# Fitting a nanobody to the charges and leucines of a YlxR domain-containing protein

The site on this YlxR domain-containing protein sets acidic side chains beside exposed helix leucines, with arginines on its flanks. A binder has to cover the nonpolar patch while offering partners to charges of both signs, since taking a charge out of water without a partner is costly.

Target sequence: MASLAPRAQGSSMKSVRTCIGTRTRAPRSSLLRVVARDGRVIADASATEPGRGAWLMPTMQAYETAVRRKAFRRALRLDAEPDTGDLLLYLQRHEQSVNNPNESSLP

Starting nanobody sequence: QVQLQESGGGLVQPGGSLRLSCAASGFTFSDSDMRWYRQAPGEEREFVAFINADGSSTNYADSVKGRFTISRDNGKNTLYLQMNSLKPEDTAVYFCVATLSKIKVSWGQGTQVTVSS

The two are predicted to dock like this:
Amino acid sequence: MASLAPRAQGSSMKSVRTCIGTRTRAPRSSLLRVVARDGRVIADASATEPGRGAWLMPTMQAYETAVRRKAFRRALRLDAEPDTGDLLLYLQRHEQSVNNPNESSLP
Amino acid sequence: QVQLQESGGGLVQPGGSLRLSCAASGFTFSDSDMRWYRQAPGEEREFVAFINADGSSTNYADSVKGRFTISRDNGKNTLYLQMNSLKPEDTAVYFCVATLSKIKVSWGQGTQVTVSS
């Protein structure tokens, strides 16, 4: 029991999570939490939404990789493939917000 | 080519109602999940409402639950937003959004809704 107490101060073990798209480990603060609501994947930028979450590098590359791997369904433990359109729209604002809002595409 | 044309916006007093329409063409409307988003001046675009392809499932932002109703008519390729009990905070440009694939969406040009006395 006492052998784990120094680990609790774990400043060297900051909260780290694995991106479900790229499988890269990164500090929690550098990742976007996502949750499922009514069959939809929602960006949870403040990481405060209740329920099961998963972590994603906030890039289109990670998003597309997660889509190809069907990682959202698996990580969020869903019975069916979820709609990811809201998450896609969220990511576009962070990568293409100054451009054409009527269309989005991968670079 | 994909086209989404919103209409029905305008100026309305607090407590009033508006019905927005979005006419869709250039894709298989009945296969697409649809959304309304809005953008108030100086704000980022925010989710308003969601409806899946066959209309069997809907979801709403907390700020509009009980006041707004999303619906669709797949026979007319049209998406709707009924907005009741409008508040000044609902003032925004409202956008129709179509999911064309897992990695592609299309936005309408938006329609202005202004709630002011």

All structures and binding effects described here were model predictions, and experiments might show something different. Residues are numbered sequentially along each chain, without an antibody numbering scheme.

In the starting model, binder Arg35 formed salt bridges with target Asp83 and Asp86, and binder Tyr37 hydrogen bonded to the latter. Binder Tyr37, Val97, Val105 and Trp107 gathered around target Leu89, while binder Phe47 and Asn59 lay against target Arg40. Each variant was made from the running best, initially this starting design, and compared with it.

## Phe50 to Asn

Changing binder Phe50 to Asn in CDR2 ranked lower. The ring had only grazed target Asp83, yet the variant could not be placed confidently on the target. So faint a contact did not explain the result.

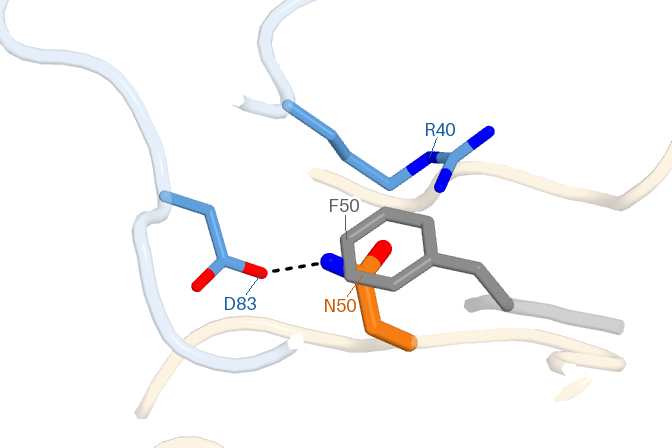
Binder Phe50 to Asn, with the old side chain in gray, the new one in orange, and target Arg40 and Asp83 in blue. Here and below, any dashes link polar atoms that lie close in one sampled model; the text goes by what most predictions agree on, which may be fewer bonds.

## Val105 to Leu

In CDR3, binder Val105 to Leu was predicted to be deleterious. Valine had rested on target Leu88 and Leu89, and no reliable pose emerged with leucine. The longer side chain, though still hydrophobic, may have fitted poorly.

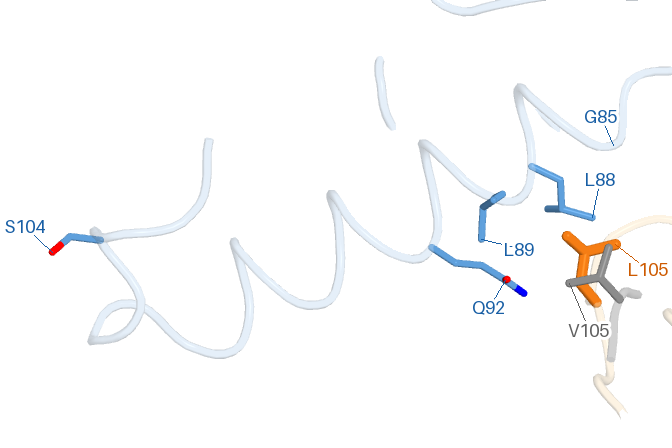
Binder Val105 to Leu, near target Leu88, Leu89 and Gln92.

## Arg35 to His and Ile103 to Val

The variant combining binder Arg35 to His in CDR1 and Ile103 to Val in CDR3 ranked lower. Arginine had paired with target Asp83 and Asp86, and isoleucine had touched target Glu64. The new pose was uncertain. Short, mostly uncharged histidine would be expected to weaken those salt bridges, but either substitution could have contributed.

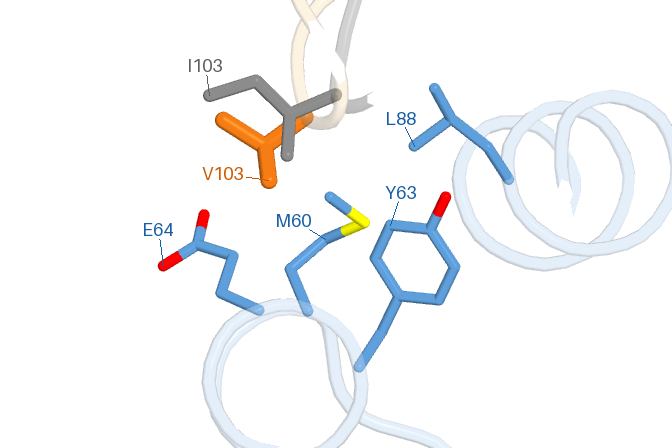
Binder Ile103 to Val, with target Met60, Tyr63, Glu64 and Leu88.

## Asp33 to Glu

Binder Asp33 to Glu, in CDR1, ranked lower. Aspartate had sat near target Asp83, and glutamate kept the negative charge on a longer arm. Repulsion may have persisted, though there was no dependable pose to show it.

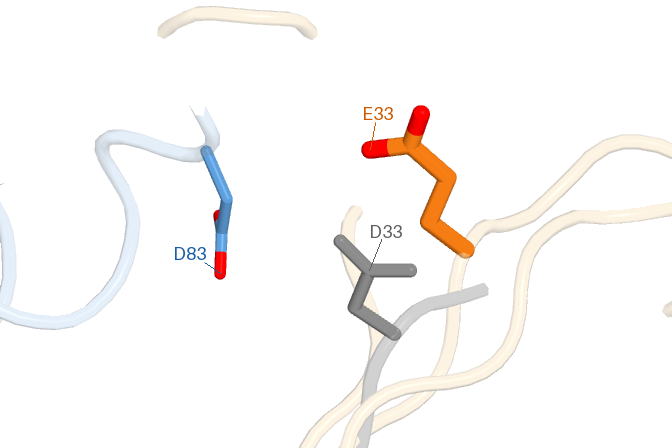
Binder Asp33 to Glu, beside target Asp83.

## Val97 to Tyr

The CDR3 substitution of binder Val97 to Tyr was predicted to be deleterious. Valine had packed against target Leu89, whereas tyrosine left the binding mode unresolved. A large ring may have crowded this spot.

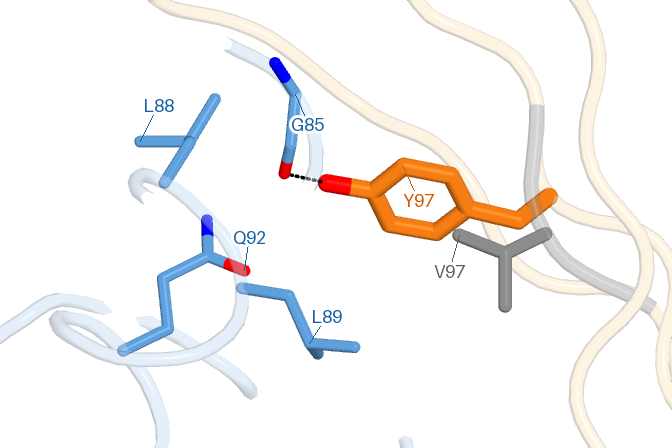
Binder Val97 to Tyr, with target Gly85, Leu88, Leu89 and Gln92.

## Thr99 to Gln

Changing binder Thr99 to Gln in CDR3 ranked lower. Threonine had made no consistent target contact and the variant had no trustworthy pose, so the contacts offered no explanation.

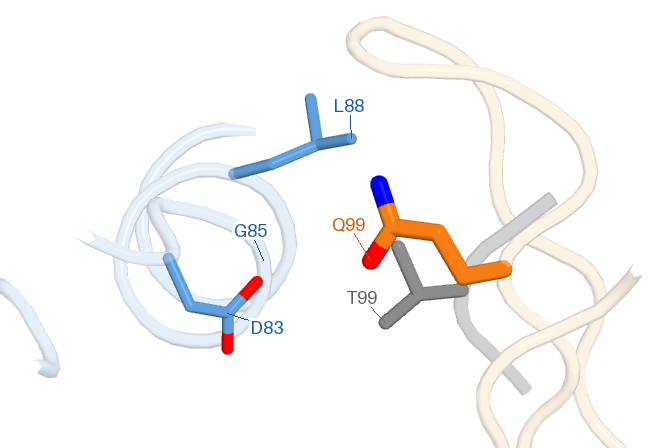
Binder Thr99 to Gln, with target Asp83, Gly85 and Leu88.

## Arg35 to His and Phe50 to Glu

Together, binder Arg35 to His and Phe50 to Glu were predicted to be deleterious. They removed the arginine bridging target Asp83 and Asp86 and put an acid where the ring had brushed Asp83. The binder's face may have become too negative, although the pose was uncertain and the two effects could not be separated.

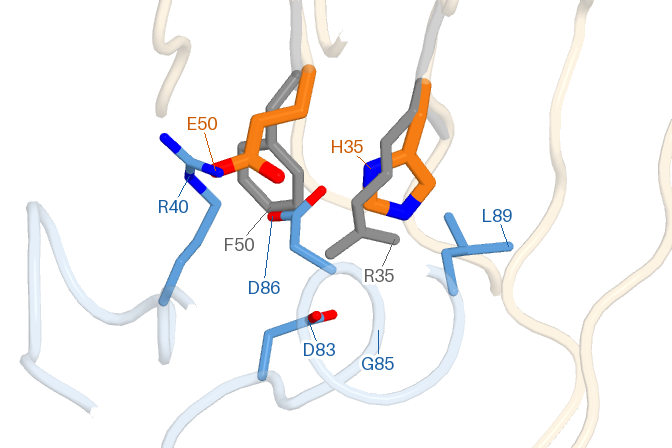
Binder Arg35 to His and Phe50 to Glu, laid onto the earlier design's pose near target Arg40, Asp83 and Asp86.

## Lys104 to Val

Binder Lys104 to Val, in CDR3, ranked lower. Lysine had only skimmed target Leu88, and the valine variant could not be positioned reliably. The contacts left the cause open.

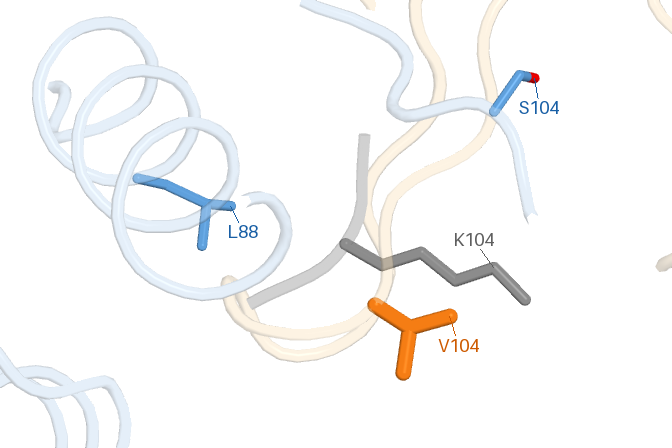
Binder Lys104 to Val, with target Leu88 and Ser104.

## Val105 to Gln

The prediction for binder Val105 to Gln was deleterious. Valine's contact with target Leu88 and Leu89 gave way to an uncertain pose. A polar amide is a poor partner for leucines, but since leucine also ranked lower here, size or shape may have mattered too.

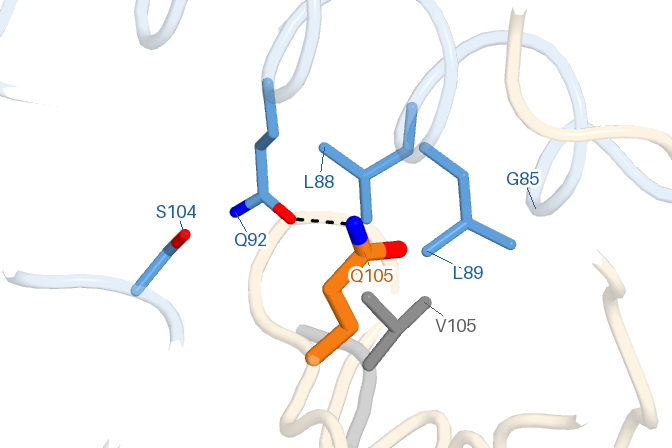
Binder Val105 to Gln, near target Leu88, Leu89 and Gln92.

## Arg35 to Lys

Binder Arg35 to Lys ranked lower. The positive charge remained, but a well-defined pose did not. Arginine's broad guanidinium group can donate hydrogen bonds in several directions, which may have let it engage target Asp83 and Asp86 together more readily than lysine could.

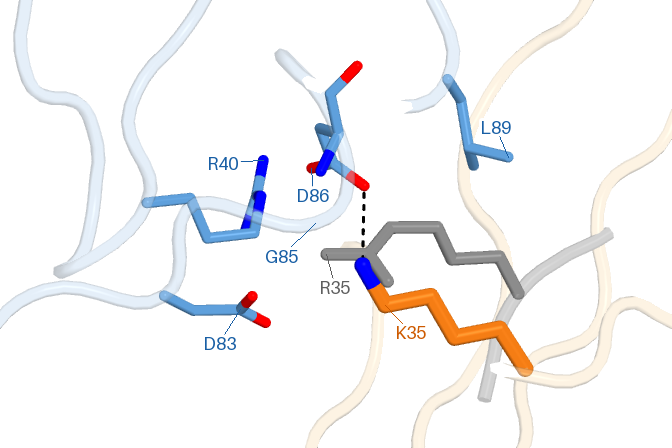
Binder Arg35 to Lys, near target Asp83, Gly85 and Asp86.

## Val97 to Leu and Lys104 to Ala

Pairing binder Val97 to Leu with Lys104 to Ala ranked lower. The original residues had packed against target Leu89 and grazed target Leu88, respectively, and their replacements could not be placed with confidence. Neither substitution was tested alone, so neither could be blamed.

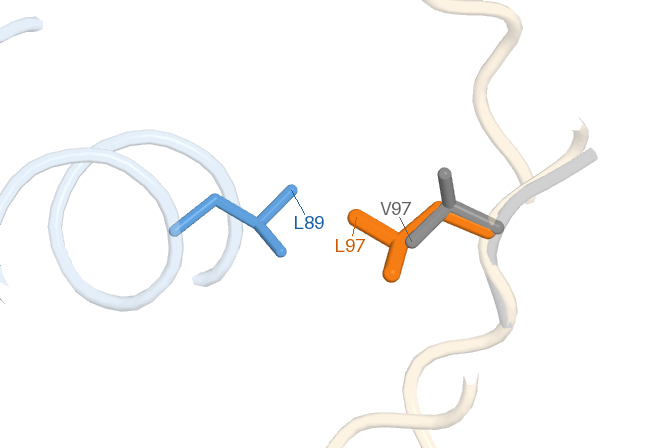
Binder Val97 to Leu, laid onto the earlier design's pose beside target Leu89.

## Arg35 to Thr

Changing binder Arg35 to Thr was predicted to be deleterious, and no convincing pose resulted. Small, neutral threonine could not form arginine's salt bridges and probably lacked the reach to pack against target Gly85 and Asp86.

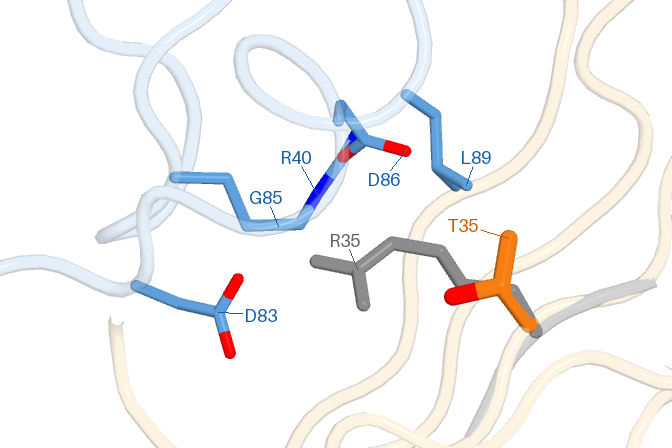
Binder Arg35 to Thr, laid onto the earlier design's pose near target Asp83, Gly85 and Asp86.

## Val97 to Thr

Binder Val97 to Thr ranked lower, leaving the starting design as the running best. Threonine resembles valine in shape but trades a methyl for a hydroxyl. The pose was uncertain, but that polar group plausibly suited target Leu89 less well.

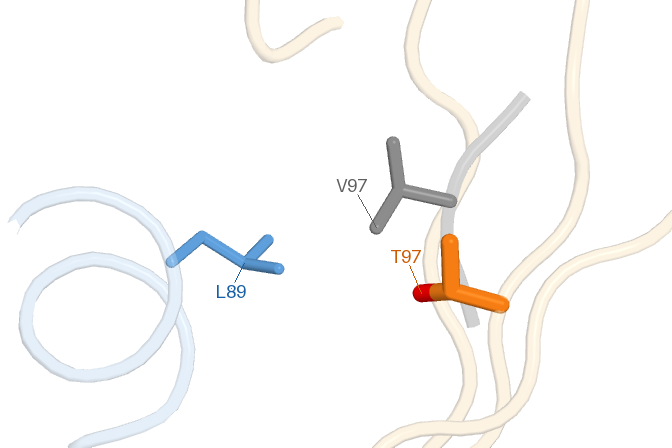
Binder Val97 to Thr, beside target Leu89.

## Val97 to Ile

Binder Val97 to Ile ranked far higher and became the running best. Isoleucine kept the contact with target Leu89. Elsewhere, binder Asn59 gained packing against target Asp38, and binder Val105 lost its packing against target Leu88.

Isoleucine adds one carbon while preserving valine's branch next to the backbone. It may have filled the space better without tyrosine's bulk or threonine's polarity. Leucine branches farther out, but its accompanying substitution prevented a clean comparison.

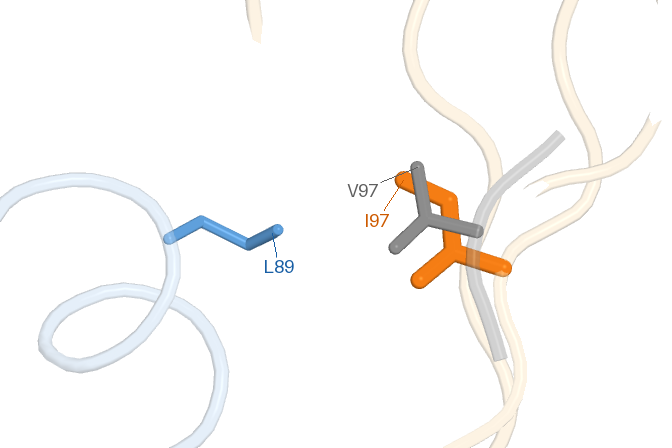
Binder Val97 to Ile, beside target Leu89.

## Asp33 to Leu

On the Ile97 background, binder Asp33 to Leu ranked lower. Leucine removed the like charge near target Asp83 but scarcely touched that residue, and the pose shifted. Binder Glu44 gained a salt bridge with target Arg93, while contacts present in the running best disappeared: binder Phe50 packing against target Asp83, and a hydrogen bond from binder Asn59 to the backbone of target Asp38. Those losses may have outweighed any relief of repulsion.

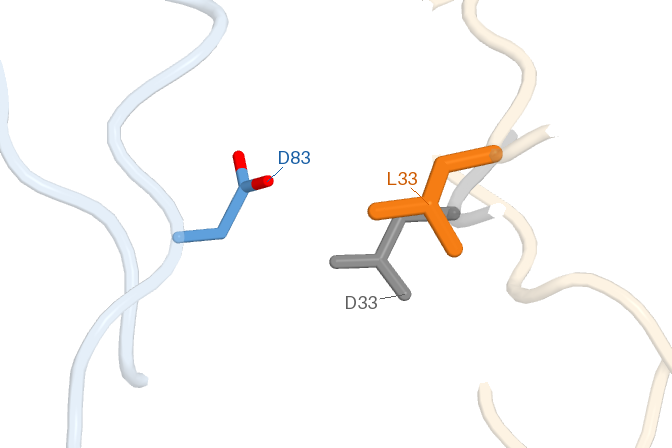
Binder Asp33 to Leu, beside target Asp83.

## Asn59 to Asp

In CDR2, binder Asn59 to Asp was predicted to be beneficial, and it joined Ile97 in the running best. Asparagine had hydrogen bonded to target Arg40 and the backbone of target Asp38. Aspartate still packed against both and formed salt bridges with target Arg37 and Arg40, which apparently outweighed the like charge of Asp38.

Binder Asp33 also gained packing against target Asp83, and binder Lys102 gained a hydrogen bond to the backbone of target Pro82.

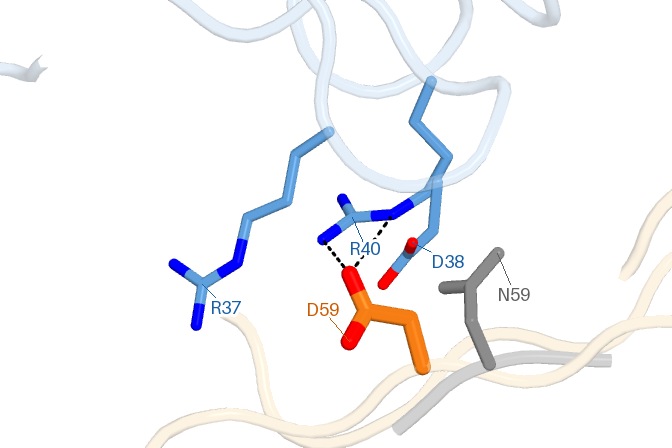
Binder Asn59 to Asp, with target Arg37, Asp38 and Arg40.

## Asp59 to Lys

Changing binder Asp59 to Lys ranked far lower, so aspartate stayed. Lysine formed a salt bridge with target Asp38 but gave up those with target Arg37 and Arg40. Binder Val105 regained packing against target Leu88, while binder Phe50 lost its packing against target Asp83. The reversal suggested that the arginines set the charge preference of this mixed patch.

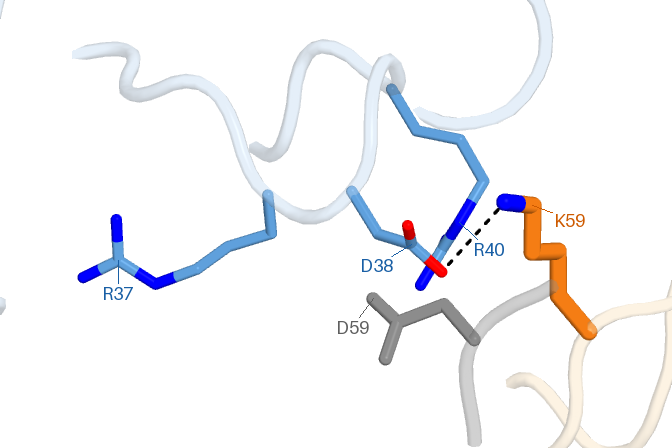
Binder Asp59 to Lys, with target Arg37, Asp38 and Arg40.

## Asp33 to Asn and Thr99 to Ser

The variant with binder Asp33 to Asn and Thr99 to Ser ranked far higher, and both substitutions were carried forward. Asparagine replaced a like-charge contact with a hydrogen bond to target Asp83. Serine, like threonine in the preceding running best, only brushed that residue. Binder Lys102 lost its hydrogen bond to target Pro82.

An amide keeps roughly aspartate's size while supplying a donor that glutamate and leucine side chains lack. That was a plausible source of the gain, but no variant separated it from the serine's effect.

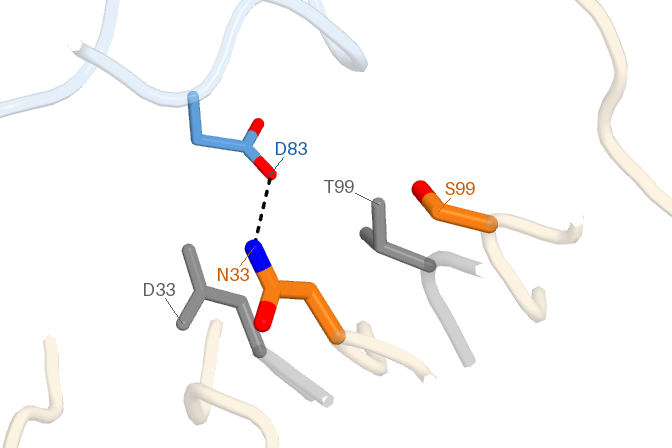
Binder Asp33 to Asn and Thr99 to Ser, with target Asp83.

## Phe50 to Arg

Binder Phe50 to Arg was predicted to be strongly deleterious and was not kept. In the running best, the ring lay against target Arg40 and Asp83. Arginine made a salt bridge with Asp83 and still touched Arg40, but brought a positive charge close to it. That repulsion, or the loss of the aromatic surface, may have cost more than the bridge returned.

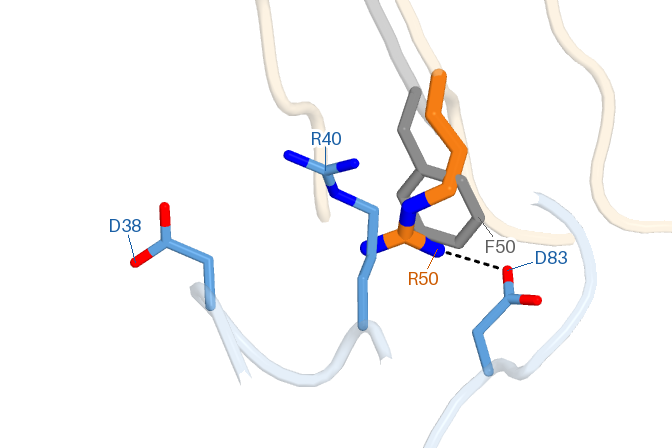
Binder Phe50 to Arg, with target Asp38, Arg40 and Asp83.

## The final design

The overall best carried Asp33 to Asn, Asn59 to Asp, Val97 to Ile and Thr99 to Ser. It ranked far higher than the start, and its interface was predicted with confidence.

Final sequence: QVQLQESGGGLVQPGGSLRLSCAASGFTFSDSNMRWYRQAPGEEREFVAFINADGSSTDYADSVKGRFTISRDNGKNTLYLQMNSLKPEDTAVYFCIASLSKIKVSWGQGTQVTVSS

In this model, binder Asp59 retained its salt bridge with target Arg40, though the one with target Arg37 was absent. Binder Glu44 paired with target Arg93, which also lay near the like charge of binder Arg45.

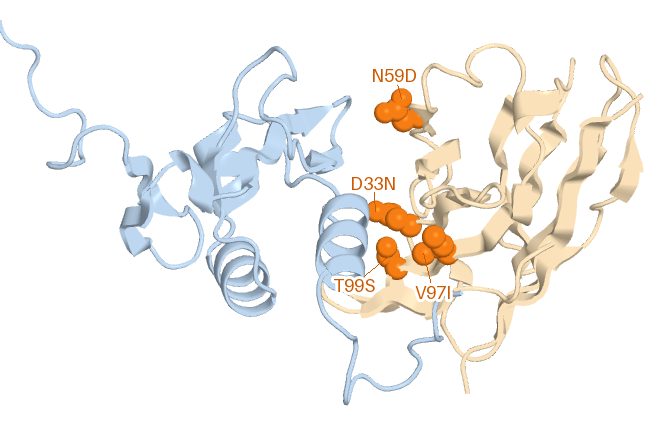
The whole final complex, with the target in pale blue, the binder in pale orange and the side chains that differ from the start as orange spheres.

## What this target wants from a binder

At target Asp83 and Asp86, the predictions favored arginine at binder position 35, supported by hydrogen bonds from binder Tyr37 and Asn33. The neutral amide at position 33 was favored in combination with a small serine at position 99.

Around target Leu89, they favored compact, branched hydrophobic side chains: isoleucine at binder position 97 and valine at 105. Binder Tyr37 and Trp107 completed this cluster, and binder Lys102 contacted target Tyr63 and Val67, although these binder residues were never varied. Near target Arg40, the preference was for an acid at binder position 59 and phenylalanine at 50, alongside the unchanged binder Phe47.

On the binder, the predictions argued against replacing Arg35, even with lysine, and against a bulky ring or a hydroxyl at 97, longer side chains at 105, glutamate or leucine at 33, and positive charge at 50 or 59. Where target charges of both signs lay close together, a new salt bridge alone was not enough, and the favored side chain was the one that suited the surrounding patch.